# Reading a minibinder's interface with a bacterial redoxin

The starting design is a helical minibinder of 70 residues, modelled against a bacterial redoxin domain-containing protein.

Target: MNKMMPGTPMPMIEVDTLSGGKMQLGGKGWKFIVVYRGAHCPKCKDYLAKLEVLRAAYAADGIEILVLSADSADRARPFIEDSEWTAEVGVDLSIPQMVELGLYISQPRDEQEAPRPFAEPAHYVVNDDGLVHMLDMSNVPFMRPDPEALLAGIRFHREKGFPIRGRLEA

Starting design: GSEDEKEEFEDILEYLKENNEEAYKYALKLYEKGASLSDAYLIVLKYEKNGYPALRKILKKFRKRKKKRR

Modelled complex:
């Protein structure tokens, strides 16, 4: 099992987007990367709606929010429209890419839940140097960082110059 | 942009002036000091019981106004 460690470079992973473009997860620049479970996840829809409300506030502080899942574009499109999220969405995140990100991967219970394996919730804050500054992973859709608290926390860390924590390898 | 962020902050100030005088005074003070739009958002969420619905409404109104000017 590959553990994502704080303070390491965010992998240079590229995925397709709903609009037919590309989304790069790595590289410089503050990013809040959100991996959601897929169209079968109502709680993910609620979370994306909160992110949309706060997207301008994040952007005002130089933080881009990137949202992606393993869903195909066809499955993601109606779900995203219903969530009111209006920025780009990464699609077709592959199992090798999920492994590289250190994601928890679930097999669907049946075809009614989802047509393919999917990632459980994961959240990364990448700092201006392209390093993983903060992260939060869970295996249930209702355990996610509160986006308002996270924004305040990022601002506080930048203001005080706090170091990246959790870097000791054991 | 920066101009759009300033307009949106002012929309939030207008909402607070009508709905929460204490939060309005605090937000206005930060606005006059050049605070980020994120400060305005966080103030609404801290002081308003239904903060997300309020911000969503403000955002939709702002986006509609922006579309008409194009």

The binder sits mainly on two target helices, one running through Val53, Ala57 and Asp61, the other through Glu148, Ala152 and Arg155. From the binder's third helix, Ser38, Tyr41, Leu42 and Leu45 pack against this surface, while Asp39 forms a salt bridge with target Arg155. From its fourth, Tyr52, Leu55 and Arg56 gather around target Val53.

All structures and outcomes here are model predictions, untested by experiment. Each variant makes one swap in the current lead, the best design so far, and is compared with it.

## 1. Gly1Ser

Q: Does Gly1Ser help or hurt predicted binding?

A: It helps, and this variant becomes the current lead. Neither glycine nor serine makes a lasting target contact from the binder's N-terminus, so the contacts do not explain the gain.

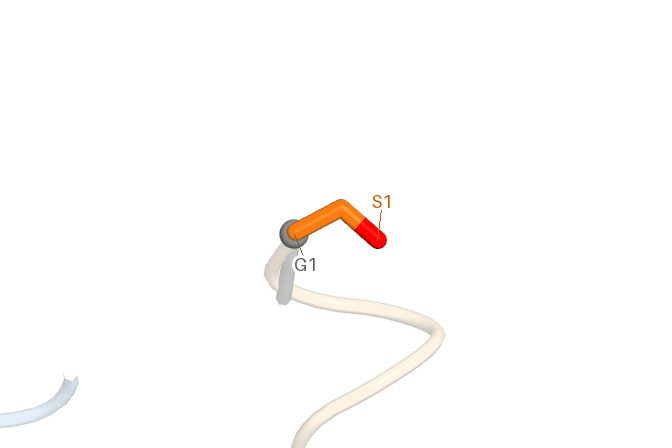
Gly1Ser has no target residue near enough to draw; close-ups show the old side chain in gray, the new in orange and target residues in blue. Here and below, any dashes link polar atoms that lie close in one sampled model; only those that persist from model to model count as bonds in the text.

## 2. Leu42His

Q: Leu42His would impair recognition of the target. True?

A: True, predicted recognition suffers badly, and the swap is dropped. Leucine in the third helix packs against target Ala152 and Arg155; with histidine, the binder cannot be placed reliably. A polar ring probably suits neither the alanine's methyl group nor the nonpolar stem of the arginine.

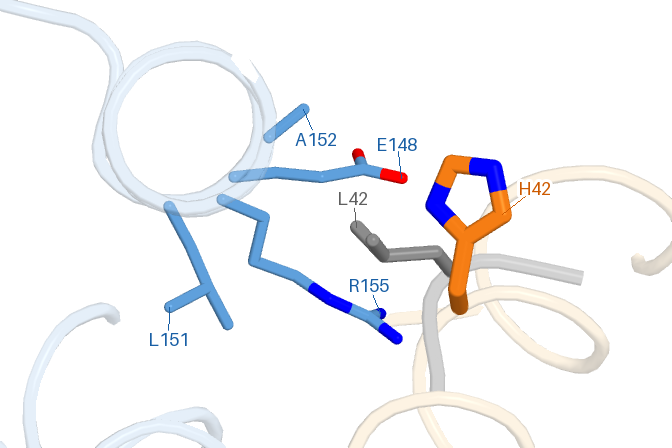
Leu42His is shown with target Glu148, Leu151, Ala152 and Arg155.

## 3. Leu45Phe

Q: I'm curious: does Leu45Phe leave the target bound more firmly than the current lead does?

A: No, much less firmly in the prediction, so leucine stays. It rests against target Glu148 from the third helix, whereas the phenylalanine variant has no dependable docked position. The larger ring may be hard to accommodate as this design sits.

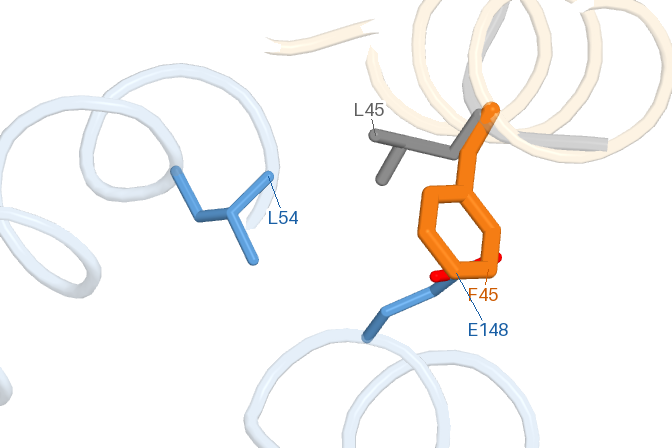
Leu45Phe, laid onto the earlier design's pose, is shown with target Leu54 and Glu148.

## 4. Glu5Ile

Q: In deciding which designs to keep, should we expect Glu5Ile to bind worse than the current lead?

A: Yes, it is predicted to bind far worse and is set aside. Glutamate in the first helix lies against target Ala60, and isoleucine loses that contact. Binder Leu59 newly meets target Val53, but this does not compensate. The shorter, branched side chain may lack the necessary reach.

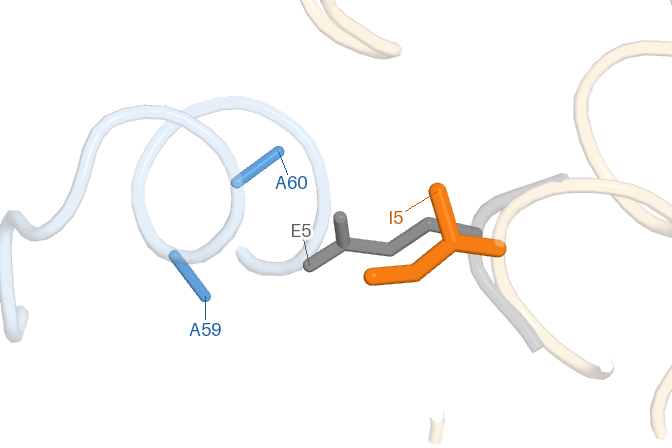
Glu5Ile is shown with target Ala59 and Ala60.

## 5. Leu55Val

Q: Would you estimate that Leu55Val improves, impairs or maintains binding?

A: It likely impairs binding severely and is not kept. Leucine in the fourth helix touches target Val53, and the valine variant yields no trustworthy complex. Valine is shorter and less favorable in a helix, so either packing or helix stability could suffer.

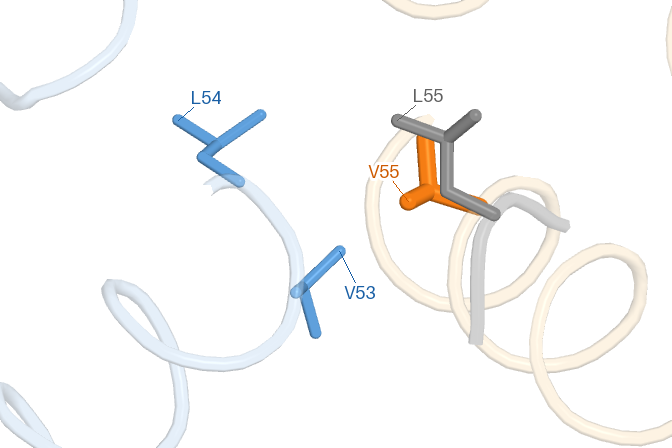
Leu55Val, laid onto the earlier design's pose, is shown with target Val53 and Leu54.

## 6. Leu55Phe

Q: Is Leu55Phe worth synthesizing if my goal is tighter binding?

A: No, predicted binding is far weaker, and leucine remains. Again, a design that touches target Val53 gives way to one whose placement is uncertain. Since both a smaller and a larger hydrophobic residue fare poorly, shape seems to matter here beyond hydrophobicity.

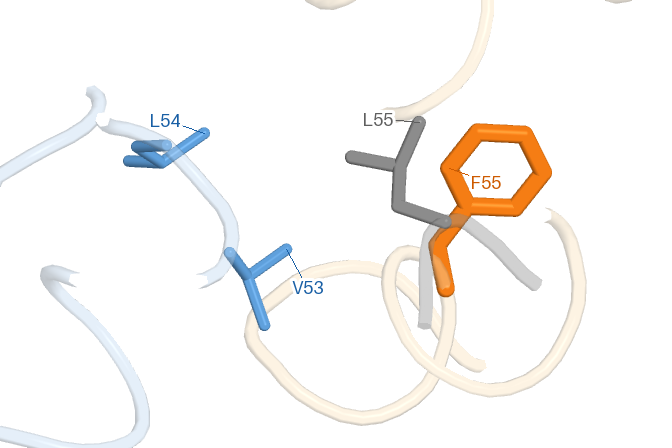
Leu55Phe, laid onto the earlier design's pose, is shown with target Val53 and Leu54.

## 7. Ser38Tyr

Q: Does Ser38Tyr help or hurt?

A: It hurts predicted binding greatly and is discarded. Serine in the third helix nestles against target Ala57 and hydrogen-bonds to Asp61. With tyrosine, the model settles on no convincing arrangement. Both residues offer a hydroxyl, but tyrosine carries it on a large ring that probably cannot fit between the target helices.

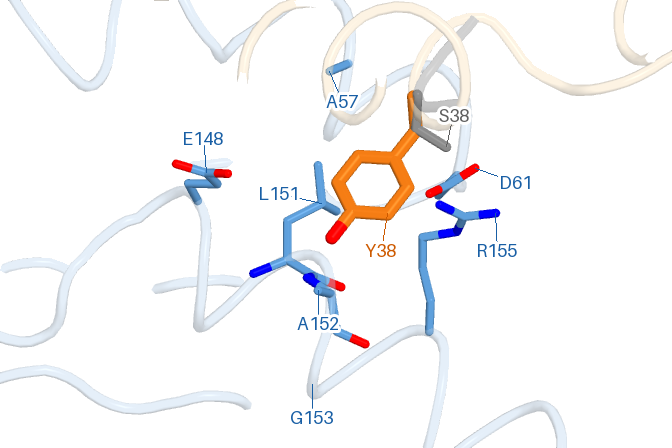
Ser38Tyr, laid onto the earlier design's pose, is shown with nearby target residues including Ala57, Asp61, Leu151 and Arg155.

## 8. Asp39Thr

Q: Asp39Thr would impair recognition of the target. True?

A: True, predicted recognition is weaker, so aspartate stays. Its salt bridge from the third helix to target Arg155 becomes a hydrogen bond with threonine. The partner is unchanged, which suggests that the negative charge itself is useful.

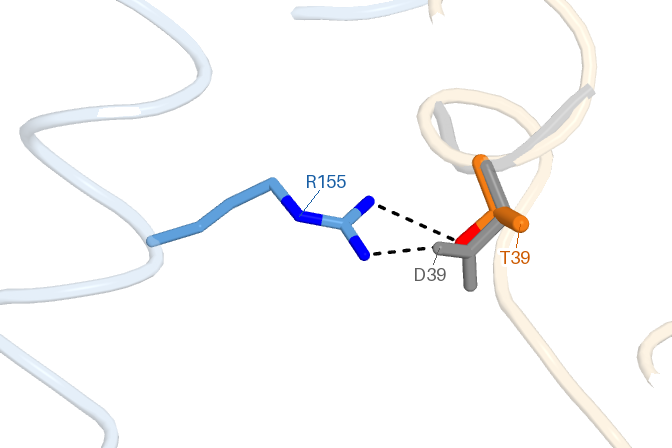
Asp39Thr is shown with target Arg155.

## 9. Glu8Leu

Q: Does Glu8Leu leave the target bound more firmly than the current lead does?

A: Yes, much more firmly by prediction, and it becomes the current lead. Both glutamate and leucine only graze target Ala56 from the first helix. The contacts change elsewhere: binder Tyr41 gains a hydrogen bond to the backbone of target Val53, while binder Leu55 loses touch with that valine. Leucine may adjust the binder's own packing and thus how it sits, though that is an inference.

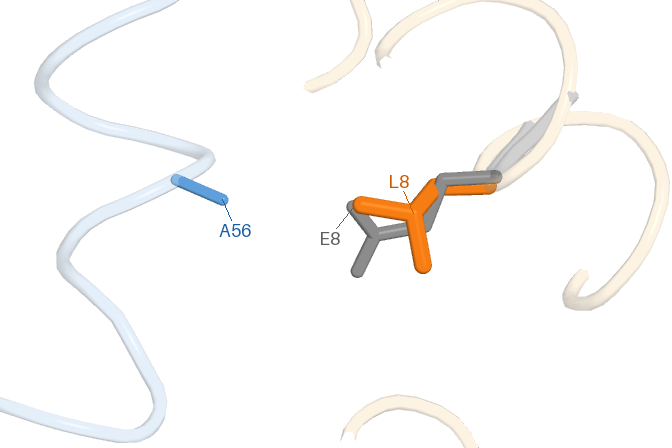
Glu8Leu is shown with target Ala56.

## 10. Leu45Phe with Leu8 present

Q: Should Leu45Phe, made now in the design carrying Leu8, bind worse than the current lead?

A: No, it is predicted to bind better and takes over as the current lead. Leucine contacts target Glu148; phenylalanine keeps that contact and also reaches Leu54, a good hydrophobic partner for its ring. Only Glu8Leu separates this variant from variant 3, so the same swap has opposite outcomes depending on position 8. Perhaps the adjusted fit leaves room for the ring.

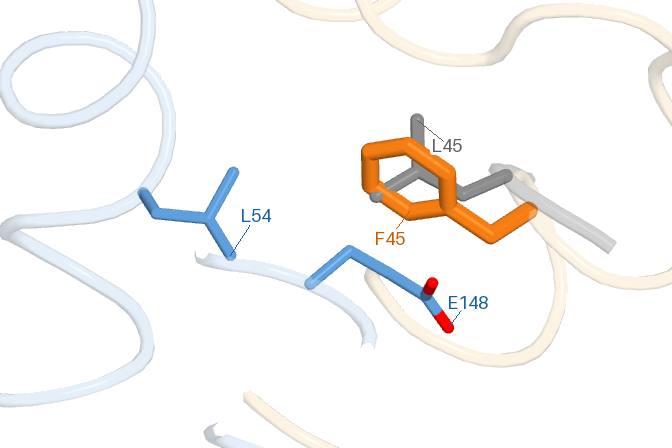
Leu45Phe is shown with target Leu54 and Glu148.

## 11. Ser36Lys

Q: Would you estimate that Ser36Lys improves, impairs or maintains binding?

A: It likely maintains binding, and the current lead stands. Serine, in the loop before the third helix, hydrogen-bonds to target Asp61. Lysine gives up that bond and brings a positive charge near target Arg158. This edge of the interface appears forgiving, perhaps because binder Ser38 also engages Asp61.

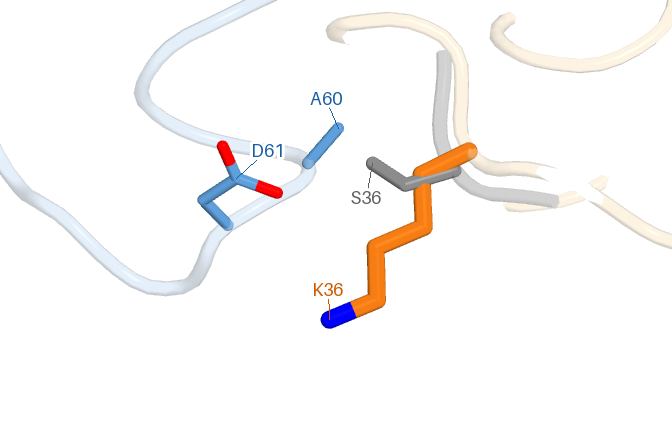
Ser36Lys is shown with target Ala60 and Asp61.

## 12. Leu28Lys

Q: Is Leu28Lys worth synthesizing for tighter binding?

A: Probably not; predicted binding looks unchanged, and the swap is left out. Neither residue holds a contact with the target from this spot in the second helix, which may be why adding a charge matters so little.

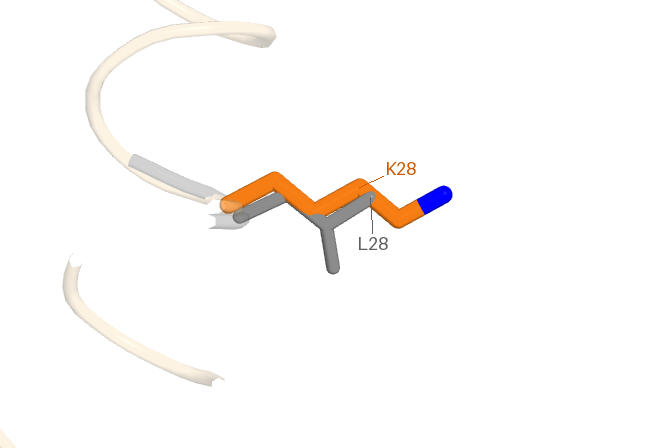
Leu28Lys is shown with no target residue close enough to draw.

## 13. Phe9Tyr

Q: Does Phe9Tyr help or hurt?

A: Neither, in the prediction, so phenylalanine stays. This first-helix position has no persistent target contact before or after. The swap preserves the aromatic ring, and the added hydroxyl finds no target partner.

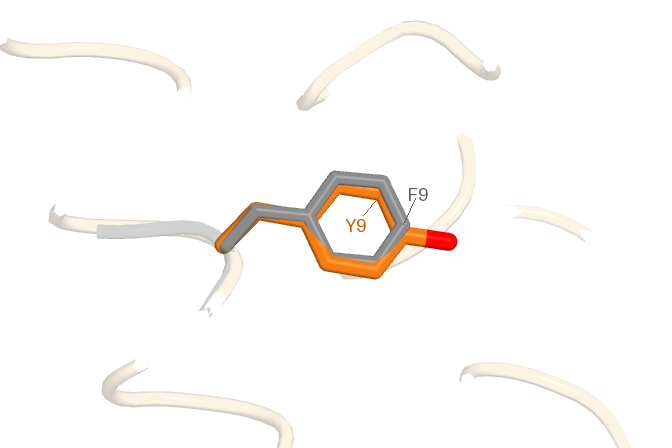
Phe9Tyr is shown with no target residue in drawing range.

## 14. Leu42Met

Q: Leu42Met would impair recognition of the target. True?

A: Not true; predicted recognition holds steady, though the swap is not adopted. Leucine packs against target Glu148, Ala152 and Arg155. Methionine keeps the last two and trades Glu148 for Leu151, while binder Ser36 loses its bond to target Asp61. Set beside histidine's poor showing in an earlier lead, this suggests a preference for a flexible, nonpolar side chain.

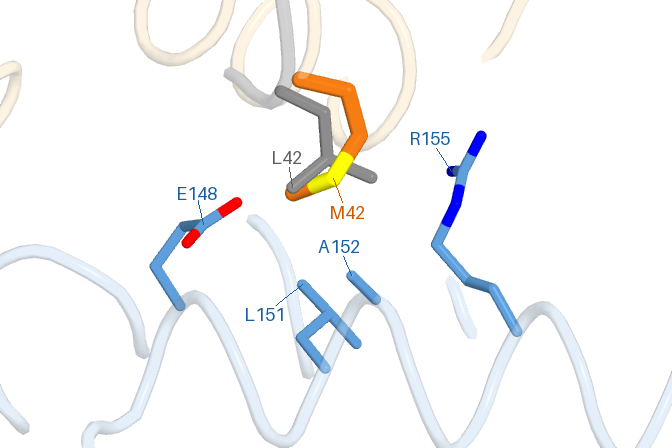
Leu42Met is shown with target Glu148, Leu151, Ala152 and Arg155.

## 15. Ser38His

Q: Does Ser38His leave the target bound more firmly than the current lead does?

A: No, far less firmly in the model, so serine is retained. Serine here lies against target Ala57 and hydrogen-bonds to Asp61 and Arg155. Histidine keeps both bonds and presses on those two residues and Leu151, but leaves Ala57. Meanwhile, binder Leu42 loses its packing on target Ala152 and Arg155, and binder Ser36 switches from Asp61 to Arg155. As with tyrosine, bulk is the likely problem: the ring appears to make its contacts at its neighbors' expense.

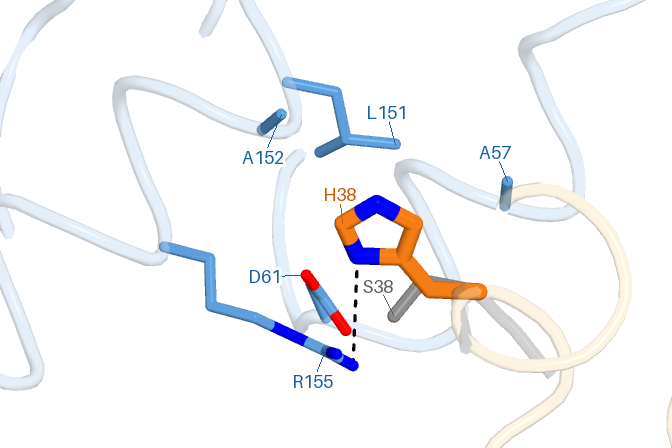
Ser38His is shown with target Ala57, Asp61, Leu151, Ala152 and Arg155.

## 16. Arg56His

Q: In choosing what to keep, should we expect Arg56His to bind worse than the current lead?

A: No, predicted binding is about the same, and arginine stays. Both side chains pack against target Val53 from the fourth helix, and arginine's salt bridge to target Glu84 becomes a hydrogen bond. Unlike at binder position 39, a full charge seems dispensable here.

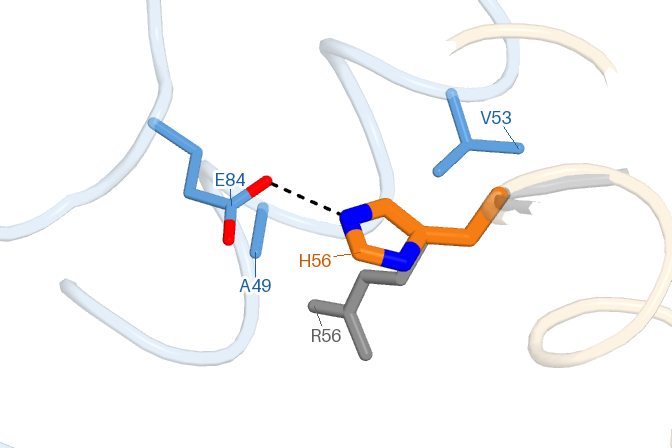
Arg56His is shown with target Ala49, Val53 and Glu84.

## The resulting design

The best design overall is variant 10, which carries Gly1Ser, Glu8Leu and Leu45Phe. It is predicted to bind far better than the start, with a confidently modelled interface.

Final design: SSEDEKELFEDILEYLKENNEEAYKYALKLYEKGASLSDAYLIVFKYEKNGYPALRKILKKFRKRKKKRR

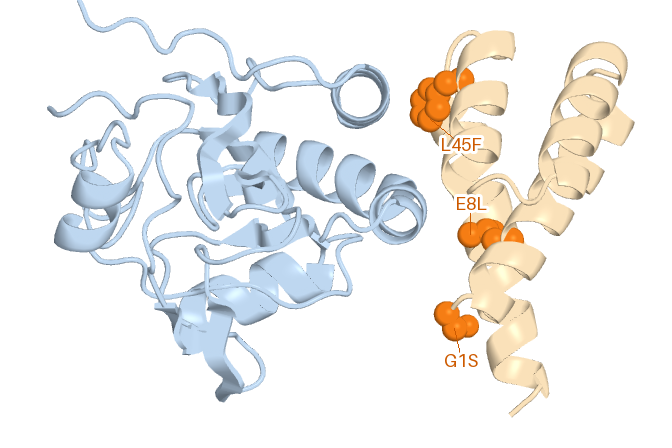
The whole final complex shows the target in pale blue, the binder in pale orange and the side chains that differ from the start as orange spheres.

## What this target wants from a binder

The predictions favor a third helix that combines a small polar residue with nonpolar packing. Binder position 38 suits serine, between target Ala57, Asp61 and Arg155. Position 39 prefers a negative charge facing Arg155, and position 42 takes leucine or methionine against Ala152. Phenylalanine at 45 reaches target Leu54, but is favored only with Leu8 present. Binder Tyr41 and Tyr52 add packing on target Val53 and Leu54, plus hydrogen bonds, although neither was varied.

The predictions also favor keeping binder Glu5 against target Ala60, and Leu55 over valine or phenylalanine, although those comparisons predate its loss of target contact. Ser1 is favored for no evident reason, while positions 9, 28, 36 and 56 tolerate the swaps tried. They argue against rings at 38, histidine at 42, isoleucine at 5 and losing the charge at 39.